# Mutating a nanobody against a phytoplasma sigma factor

The target is a sigma-70 family RNA polymerase sigma factor from Candidatus Phytoplasma stylosanthis, possibly a single domain of it.

Target sequence: MIKKAFLKKAKTRETEKLLTLFLKDKKNLKLRDKIIKNYEEFVWKMVHSFQYYPKVIEKQDLFQEGILGLPKVLHKYEDIRYSFLNYAIDIIKSNLRELIRKCHIP

Starting nanobody, numbered sequentially rather than by an antibody scheme: QVQLQESGGGLVQPGGSLRLSCAASGSTIRFHNVGWYRQAPGKQREPVAISTIRGITSYAEPVKGRFTISRDNAQNKVYLQMNSLKPEDTAVYYCWLKDRFVGQESWGQGTQVTVSS

Modelled complex:
Amino acid sequence: MIKKAFLKKAKTRETEKLLTLFLKDKKNLKLRDKIIKNYEEFVWKMVHSFQYYPKVIEKQDLFQEGILGLPKVLHKYEDIRYSFLNYAIDIIKSNLRELIRKCHIP
Amino acid sequence: QVQLQESGGGLVQPGGSLRLSCAASGSTIRFHNVGWYRQAPGKQREPVAISTIRGITSYAEPVKGRFTISRDNAQNKVYLQMNSLKPEDTAVYYCWLKDRFVGQESWGQGTQVTVSS
Repeated sequence: MIKKAFLKKAKTRETEKLLTLFLKDKKNLKLRDKIIKNYEEFVWKMVHSFQYYPKVIEKQDLFQEGILGLPKVLHKYEDIRYSFLNYAIDIIKSNLRELIRKCHIP
Repeated sequence: QVQLQESGGGLVQPGGSLRLSCAASGSTIRFHNVGWYRQAPGKQREPVAISTIRGITSYAEPVKGRFTISRDNAQNKVYLQMNSLKPEDTAVYYCWLKDRFVGQESWGQGTQVTVSS
């Protein structure tokens, strides 16, 4: 419990530093990719929270769709005072629901 | 800066097959449309095969049914399987990436494919 809370806090501070650097250099794809990689575990948690979807869809497909939502949010992100994660949650959910919807309606 | 390295070109007889590979570094291909272009001597570079970030593929008419583009986002590689090769497929083949969110294009150095008896 304490070790996980400490590690989560340390990763959050790293990601906030990377976000600050990215806001100054939005052409830096290495920074973009690193920031998004730091959110992969969160995207997986959101994927695992979806319980009702067509069996043709694999969890890896959902994960890829969730991850594809992050660059758009990140490139639109302008102000460190607002939580990036709060904006990202809505986009990730939207992408996951859209994939599920497309596979239900051939 | 994104860098691309093609491999797998060479000399092959008509009807033969080749598989081109492209290794990318500097950014993940997951966020790119990826593709292969070719340029024959004296001609303009033309698109051959494209795969979007969601895996939707499109092909130039002369290669449909013979060429297959694929990508491996985990290994950061793009492939072109070329079957039933014809002399008119002779060209330098270039790997191409376009970041779907910022529009940055990146090109490889090219690999020669020669189809001849």

All structures and binding effects described here are computed predictions, not experimental measurements.

## Step 1: Arg30Phe

The binder's Arg30, in CDR1, forms a salt bridge with target Glu40, hydrogen-bonds to Gln64 and rests against Ile67. What happens when it becomes phenylalanine?

Prediction: Predicted affinity rises. Phe30 gives up both polar links and packs against target Gln64, Ile67 and Leu68. Covering this largely nonpolar patch with a ring is probably worth more than the salt bridge. The variant becomes the incumbent, the best design so far and the basis for the next step.

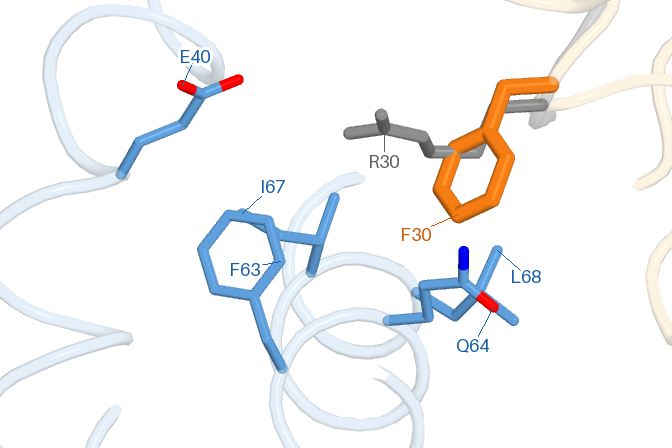
Arg30Phe, with the old side chain in gray, the new one in orange and target residues, including Glu40, Gln64, Ile67 and Leu68, in blue. The close-ups each come from a single predicted structure, whose polar contacts are dashed; some don't hold up in repeat predictions, and the text doesn't count them.

## Step 2: Phe101Ile

In CDR3, Phe101 lies against target Leu68, Pro71 and Lys72. How does isoleucine fare in its place?

Prediction: The variant is predicted to bind worse, and the incumbent stays. Ile101 keeps target Pro71 and Lys72 and picks up His75, but loses Leu68. Binder Val102 also loses its contact with His75. A branched side chain seems to cover this stretch of helix less well than a ring.

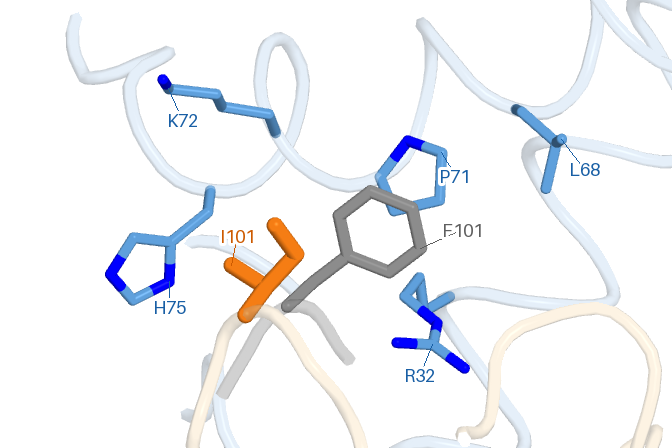
Phe101Ile beside target Leu68, Pro71, Lys72 and His75.

## Step 3: Phe30Ser/Phe31Leu/Arg54Tyr

Binder Phe30 covers target Gln64, Ile67 and Leu68, while Phe31 contacts Arg32, Asp33, Ile36, Ile67, Leu68 and Pro71. In CDR2, Arg54 pairs with target Glu65 and touches Leu68. What follows from changing all three?

Prediction: The variant scores far below the incumbent and is dropped. It has no reliable modelled pose. Removing two rings and a salt bridge plausibly strips away too much, though the blame cannot be divided among the mutations.

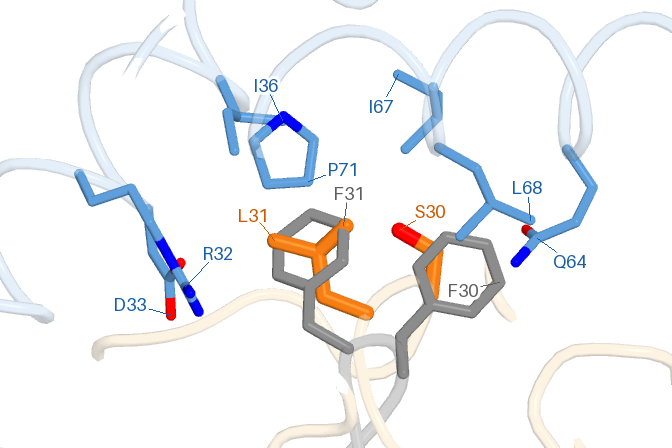
Phe30Ser and Phe31Leu with target Arg32, Asp33, Ile36, Gln64, Ile67, Leu68 and Pro71.

## Step 4: Thr28Ser/Phe30Arg/Val102Thr

Thr28 in CDR1 packs against target Asp33 and hydrogen-bonds to it through the backbone. Binder Phe30 sits on the patch around target Ile67, and Val102 in CDR3 touches target His75. How does a more polar trio compare?

Prediction: Predicted binding is weaker, so the incumbent stands. Ser28 keeps the backbone bond without the packing, and Thr102 still touches target His75. Arg30 regains the salt bridge to target Glu40 but leaves the nonpolar patch. That agrees with step 1, although the other two mutations may contribute.

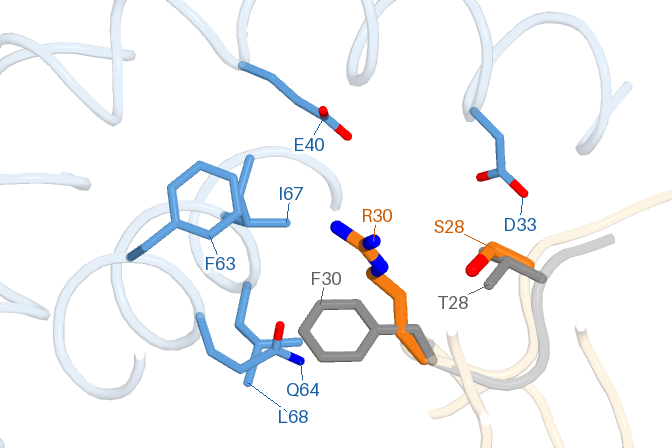
Phe30Arg and Thr28Ser with target Asp33, Glu40, Gln64, Ile67 and Leu68.

## Step 5: Phe31Ala

The binder's Phe31 spans two target helices, meeting Arg32, Asp33 and Ile36 on one and Ile67, Leu68 and Pro71 on the other. What if it is cut back to a methyl group?

Prediction: The modelled interface deteriorates sharply, and the mutation is discarded. Ala31 only grazes target Arg32, Leu68 and Pro71. Binder Phe30 gains contacts with target Ile36 and Pro71 while losing Gln64, apparently a poor substitute for the missing ring. This single change marks Phe31 as a likely anchor.

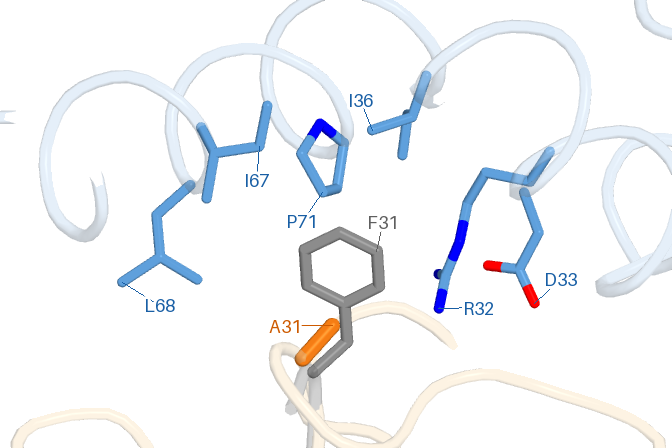
Phe31Ala among target Arg32, Asp33, Ile36, Ile67, Leu68 and Pro71.

## Step 6: Phe30His

Binder Phe30 lies over target Gln64, Ile67 and Leu68. What does a smaller, polar ring do there?

Prediction: Predicted affinity falls, and Phe30 stays. His30 hydrogen-bonds to target Gln64 and touches Ile67, but no longer packs on Leu68. As with arginine, a polar bond seems not to repay the lost hydrophobic contact.

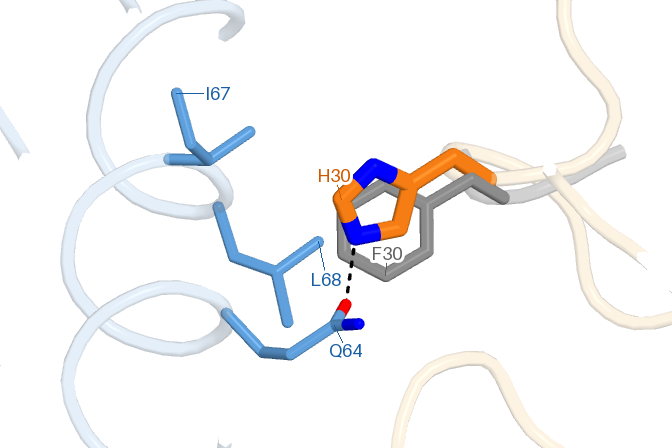
Phe30His against target Gln64, Ile67 and Leu68.

## Step 7: Ser27Asp/Thr28Pro/Gln104Ser

In CDR1, Ser27 touches target Leu29, and both it and the Thr28 backbone hydrogen-bond to target Asp33. Gln104 in CDR3 only brushes target Leu29. How do these three replacements fare?

Prediction: Predicted binding is much weaker, with no dependable pose, and the incumbent is kept. Asp27 would put a negative charge beside target Asp33, and Pro28 has no backbone NH to donate. Either could disrupt this polar contact, but neither is tested alone.

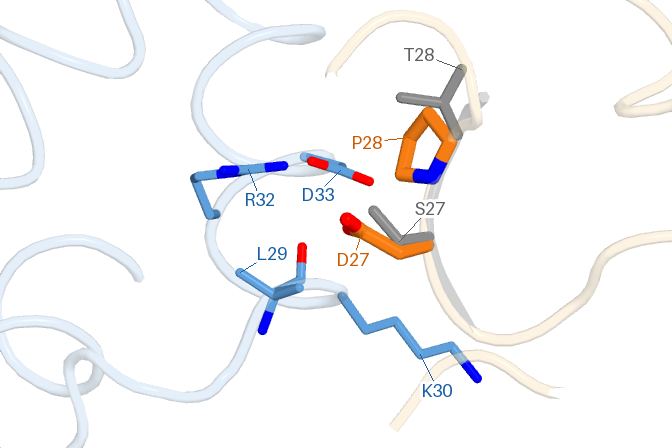
Ser27Asp and Thr28Pro, laid onto the earlier design's pose, near target Leu29, Lys30, Arg32 and Asp33.

## Step 8: Phe30Leu/Val102Pro

Binder Phe30 packs against target Gln64, Ile67 and Leu68, and Val102 against His75. What comes of two different nonpolar residues?

Prediction: The pair scores well below the incumbent and is set aside. Leu30 hardly reaches the three target residues, and Pro102 only skims Leu29, Arg32 and His75. Binder Phe101 trades target Leu68 for His75. Leucine may be too small and proline may distort CDR3, but their effects cannot be separated.

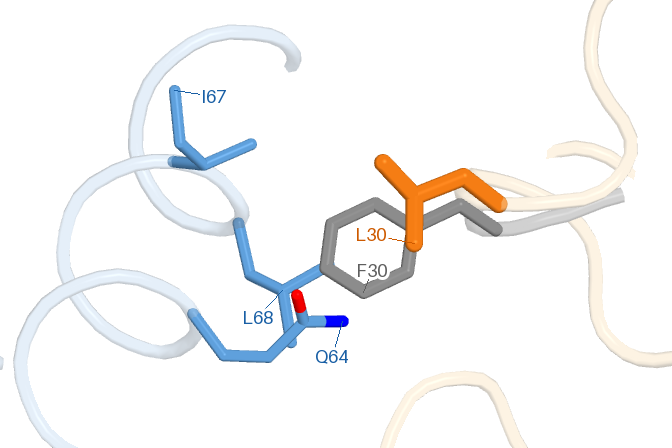
Phe30Leu beside target Gln64, Ile67 and Leu68.

## Step 9: Val102Leu

The binder's Val102 rests on target His75. Does one more carbon make a difference?

Prediction: Predicted affinity is essentially unchanged, and the incumbent remains. Leu102 touches the same histidine, while binder Phe31 loses its contact with target Asp33. The longer side chain finds no new partner, which probably explains the tie.

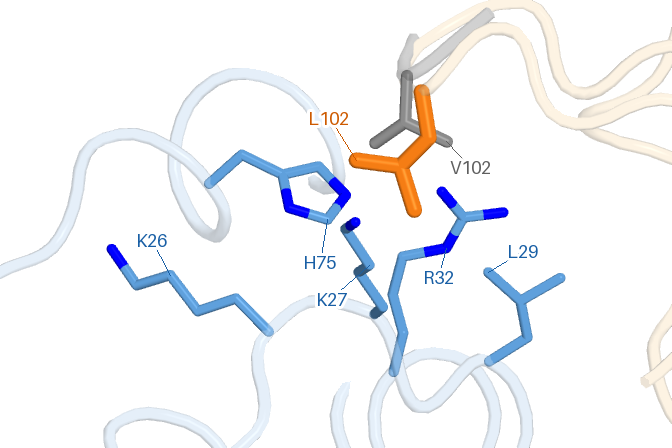
Val102Leu with target Lys27, Leu29, Arg32 and His75.

## Step 10: Phe30Tyr/Arg54Leu/Asp99Arg

Binder Phe30 covers the patch around target Ile67, and Arg54 touches target Leu68 and forms a salt bridge with Glu65. Asp99 in CDR3 forms another with target Arg32. What is the effect of replacing all three?

Prediction: The variant is predicted to bind far worse and is not kept. No convincing pose emerges. Both salt bridges become impossible, and Arg99 would face a like charge in target Arg32. These are plausible causes, though Tyr30 may share the responsibility.

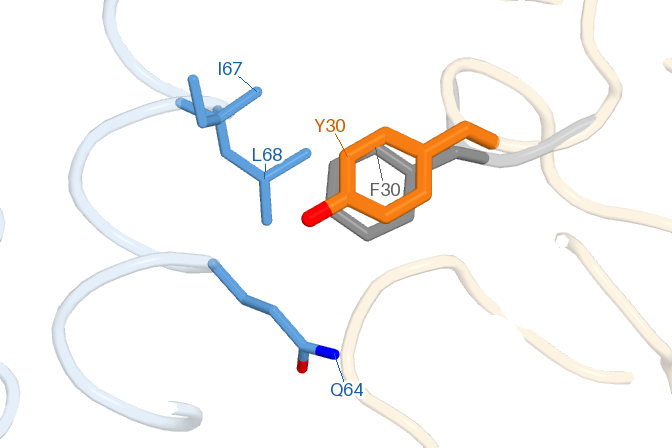
Phe30Tyr, laid onto the earlier design's pose, with target Gln64, Ile67 and Leu68.

## Step 11: Phe30Tyr/Ile53Phe

Binder Phe30 contacts target Gln64, Ile67 and Leu68, whereas Ile53 in CDR2 makes only slight contact with Leu68. What happens when both grow?

Prediction: Predicted affinity falls steeply, leaving the incumbent in place. The binder shifts, with Tyr30 packing against and hydrogen-bonding to target Glu40, and Phe53 meeting Gln64. Binder His32 gains hydrogen bonds to target Arg32 and Asp33, but Phe31 leaves target Leu68 and Pro71 for Lys37. Displacing that anchor probably outweighs the new bonds, and either mutation could drive the shift.

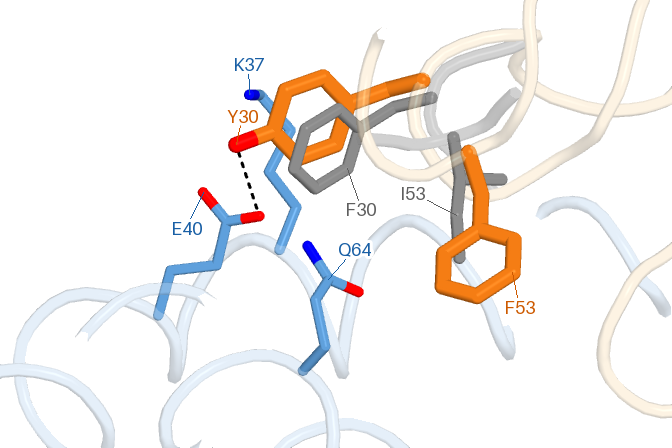
Phe30Tyr/Ile53Phe, with the old binder laid onto the new pose, near target Lys37, Glu40 and Gln64.

## Step 12: Asp99Asn

The binder's Asp99 forms a salt bridge with target Arg32. How does a neutral residue of nearly the same shape compare?

Prediction: It scores far below the incumbent, so Asp99 stays. The variant cannot be placed on the target with confidence. Since little changes besides the charge, the pairing with target Arg32 appears central to the modelled complex.

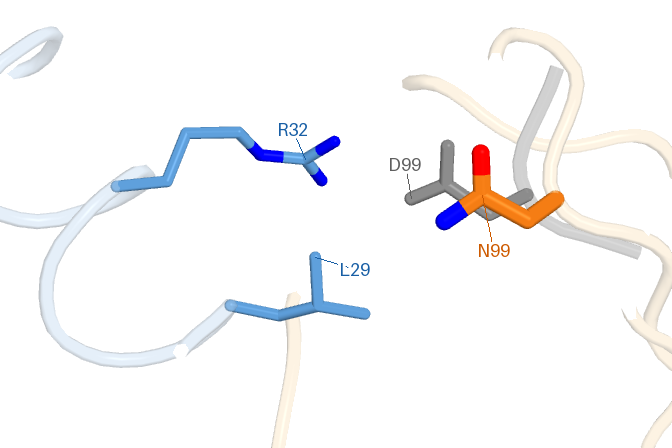
Asp99Asn, laid onto the earlier design's pose, beside target Leu29 and Arg32.

## Step 13: Ser58Thr/Phe101Tyr

Ser58 in CDR2 has no lasting contact with the target, while binder Phe101 lies against target Leu68, Pro71 and Lys72. What do an added methyl and an added hydroxyl bring?

Prediction: The modelled interface improves, and this variant becomes the incumbent. Tyr101 keeps the packing on target Pro71 and Lys72 and hydrogen-bonds to the backbone of Leu68. Thr58 makes no steady contact, so the new bond is the likelier explanation, although the two mutations are not separated.

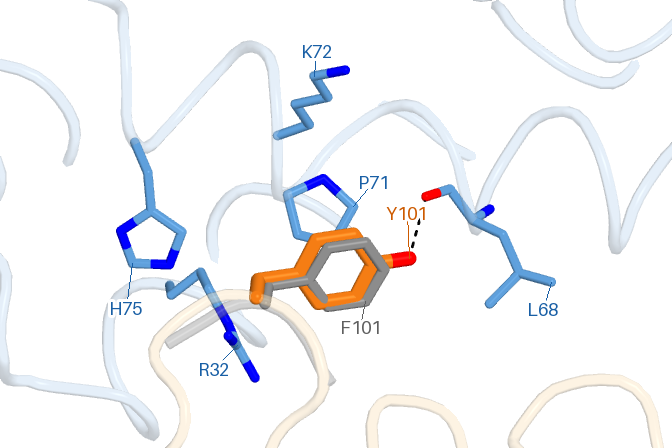
Phe101Tyr with target Leu68, Pro71, Lys72 and His75.

## Step 14: Thr28Phe/Tyr101Phe

Binder Thr28 packs on target Asp33 and bonds to it through the backbone. Tyr101 bonds to the backbone of target Leu68 and rests on Pro71 and Lys72. What if both become phenylalanine?

Prediction: Predicted binding is weaker, and the incumbent holds. Phe28 keeps both Asp33 contacts and adds target Lys37, while binder Phe31 loses target Arg32. Phe101 packs on target Leu68 but cannot make the hydrogen bond. This fits a useful role for the tyrosine hydroxyl, though Phe28 may carry its own cost.

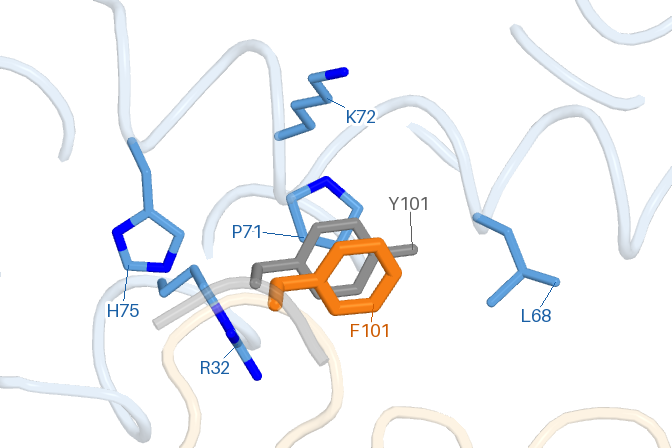
Tyr101Phe beside target Leu68, Pro71, Lys72 and His75.

## Step 15: Thr28Lys/Arg100Gly/Val102Ile

Binder Thr28 has its packing and backbone bond with target Asp33, Arg100 in CDR3 has no steady target partner, and Val102 touches target His75. How does this combination fare?

Prediction: It scores above the incumbent and replaces it. Lys28 keeps the backbone bond, though it lies near the like charge of target Lys37. Gly100 has no steady contact, and Ile102 still meets target His75. Binder Gln104 gains a hydrogen bond to the backbone of target Lys27, and Asp99 now touches Leu29. Meanwhile binder Ser27 loses target Leu29, and Phe31 loses Arg32 and Leu68. Glycine may let CDR3 settle differently, but these mixed contacts do not clearly explain the gain.

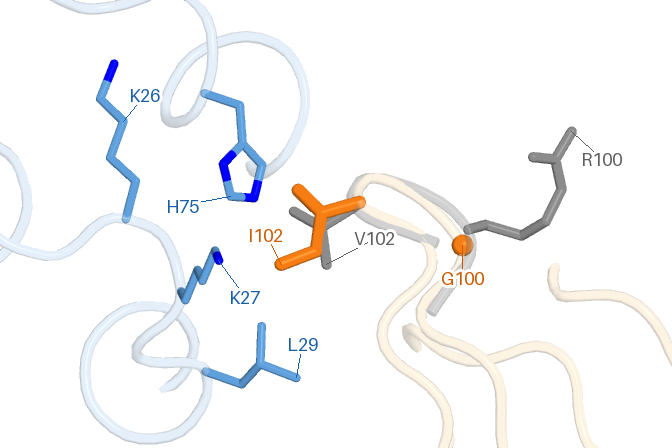
Val102Ile and Arg100Gly with target Lys26, Lys27, Leu29 and His75.

## Step 16: Gly26Gln/Tyr101Trp/Ile102Tyr

Gly26 in CDR1 lightly touches target Leu29 and Lys30. Binder Tyr101 bonds to the target's Leu68 backbone and packs on Pro71 and Lys72, and Ile102 rests on His75. What do three larger residues do?

Prediction: The variant is predicted to bind worse and is not adopted. Gln26 makes a backbone-to-backbone hydrogen bond with target Lys30. Tyr102 contacts target Phe22, Leu29, Arg32 and His75, and bonds to the His75 backbone. Trp101 packs on target Leu68, Pro71 and Lys72 without the hydrogen bond. That loss may matter, but the otherwise richer contacts leave the decline largely unexplained.

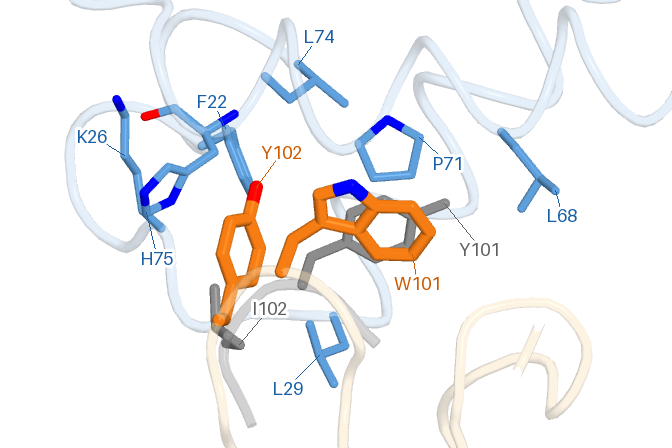
Ile102Tyr and Tyr101Trp with target Phe22, Leu29, Leu68, Pro71 and His75.

## The resulting design

The best design overall comes from step 15 and carries Thr28Lys/Arg30Phe/Ser58Thr/Arg100Gly/Phe101Tyr/Val102Ile. It is predicted to bind far better than the starting nanobody, and its interface is modelled with confidence.

Final sequence: QVQLQESGGGLVQPGGSLRLSCAASGSKIFFHNVGWYRQAPGKQREPVAISTIRGITTYAEPVKGRFTISRDNAQNKVYLQMNSLKPEDTAVYYCWLKDGYIGQESWGQGTQVTVSS

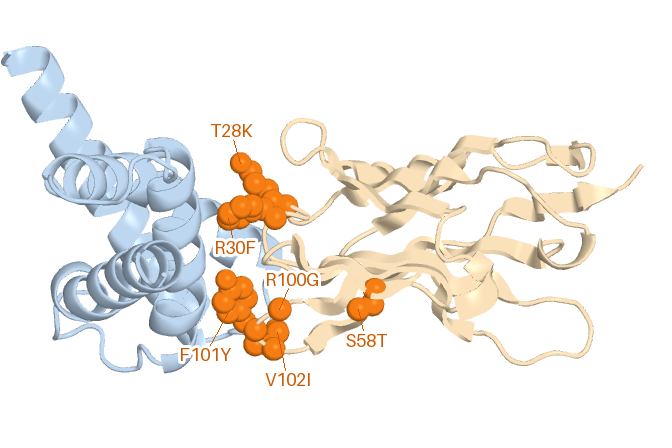
The whole final complex, with the target in pale blue, the binder in pale orange and the side chains that differ from the start as orange spheres.

## What does this target want from a binder?

The predictions favor an aromatic core on the target's nonpolar helical surface. Binder Phe31 spans target Ile36, Ile67 and Pro71, and Phe30 covers Gln64, Ile67 and Leu68. Position 101 is best served by a ring on target Pro71 and Lys72, probably tyrosine for its bond to the Leu68 backbone. At position 102, a medium-sized aliphatic residue suits target His75.

Around that core, the predictions favor a negative charge at binder position 99, facing target Arg32. The best design also keeps hydrogen bonds from Ser27 and the position 28 backbone to target Asp33, and a salt bridge from Arg54 to target Glu65, although these are never tested singly.

The clearest things to avoid are cutting back Phe31, neutralizing Asp99, and trading the Phe30 ring for polar bonds. Proline at binder position 28 or 102 and tyrosine at 30 appear only in combinations predicted to bind much worse, so they call for caution. Extra contacts alone do not guarantee stronger predicted binding.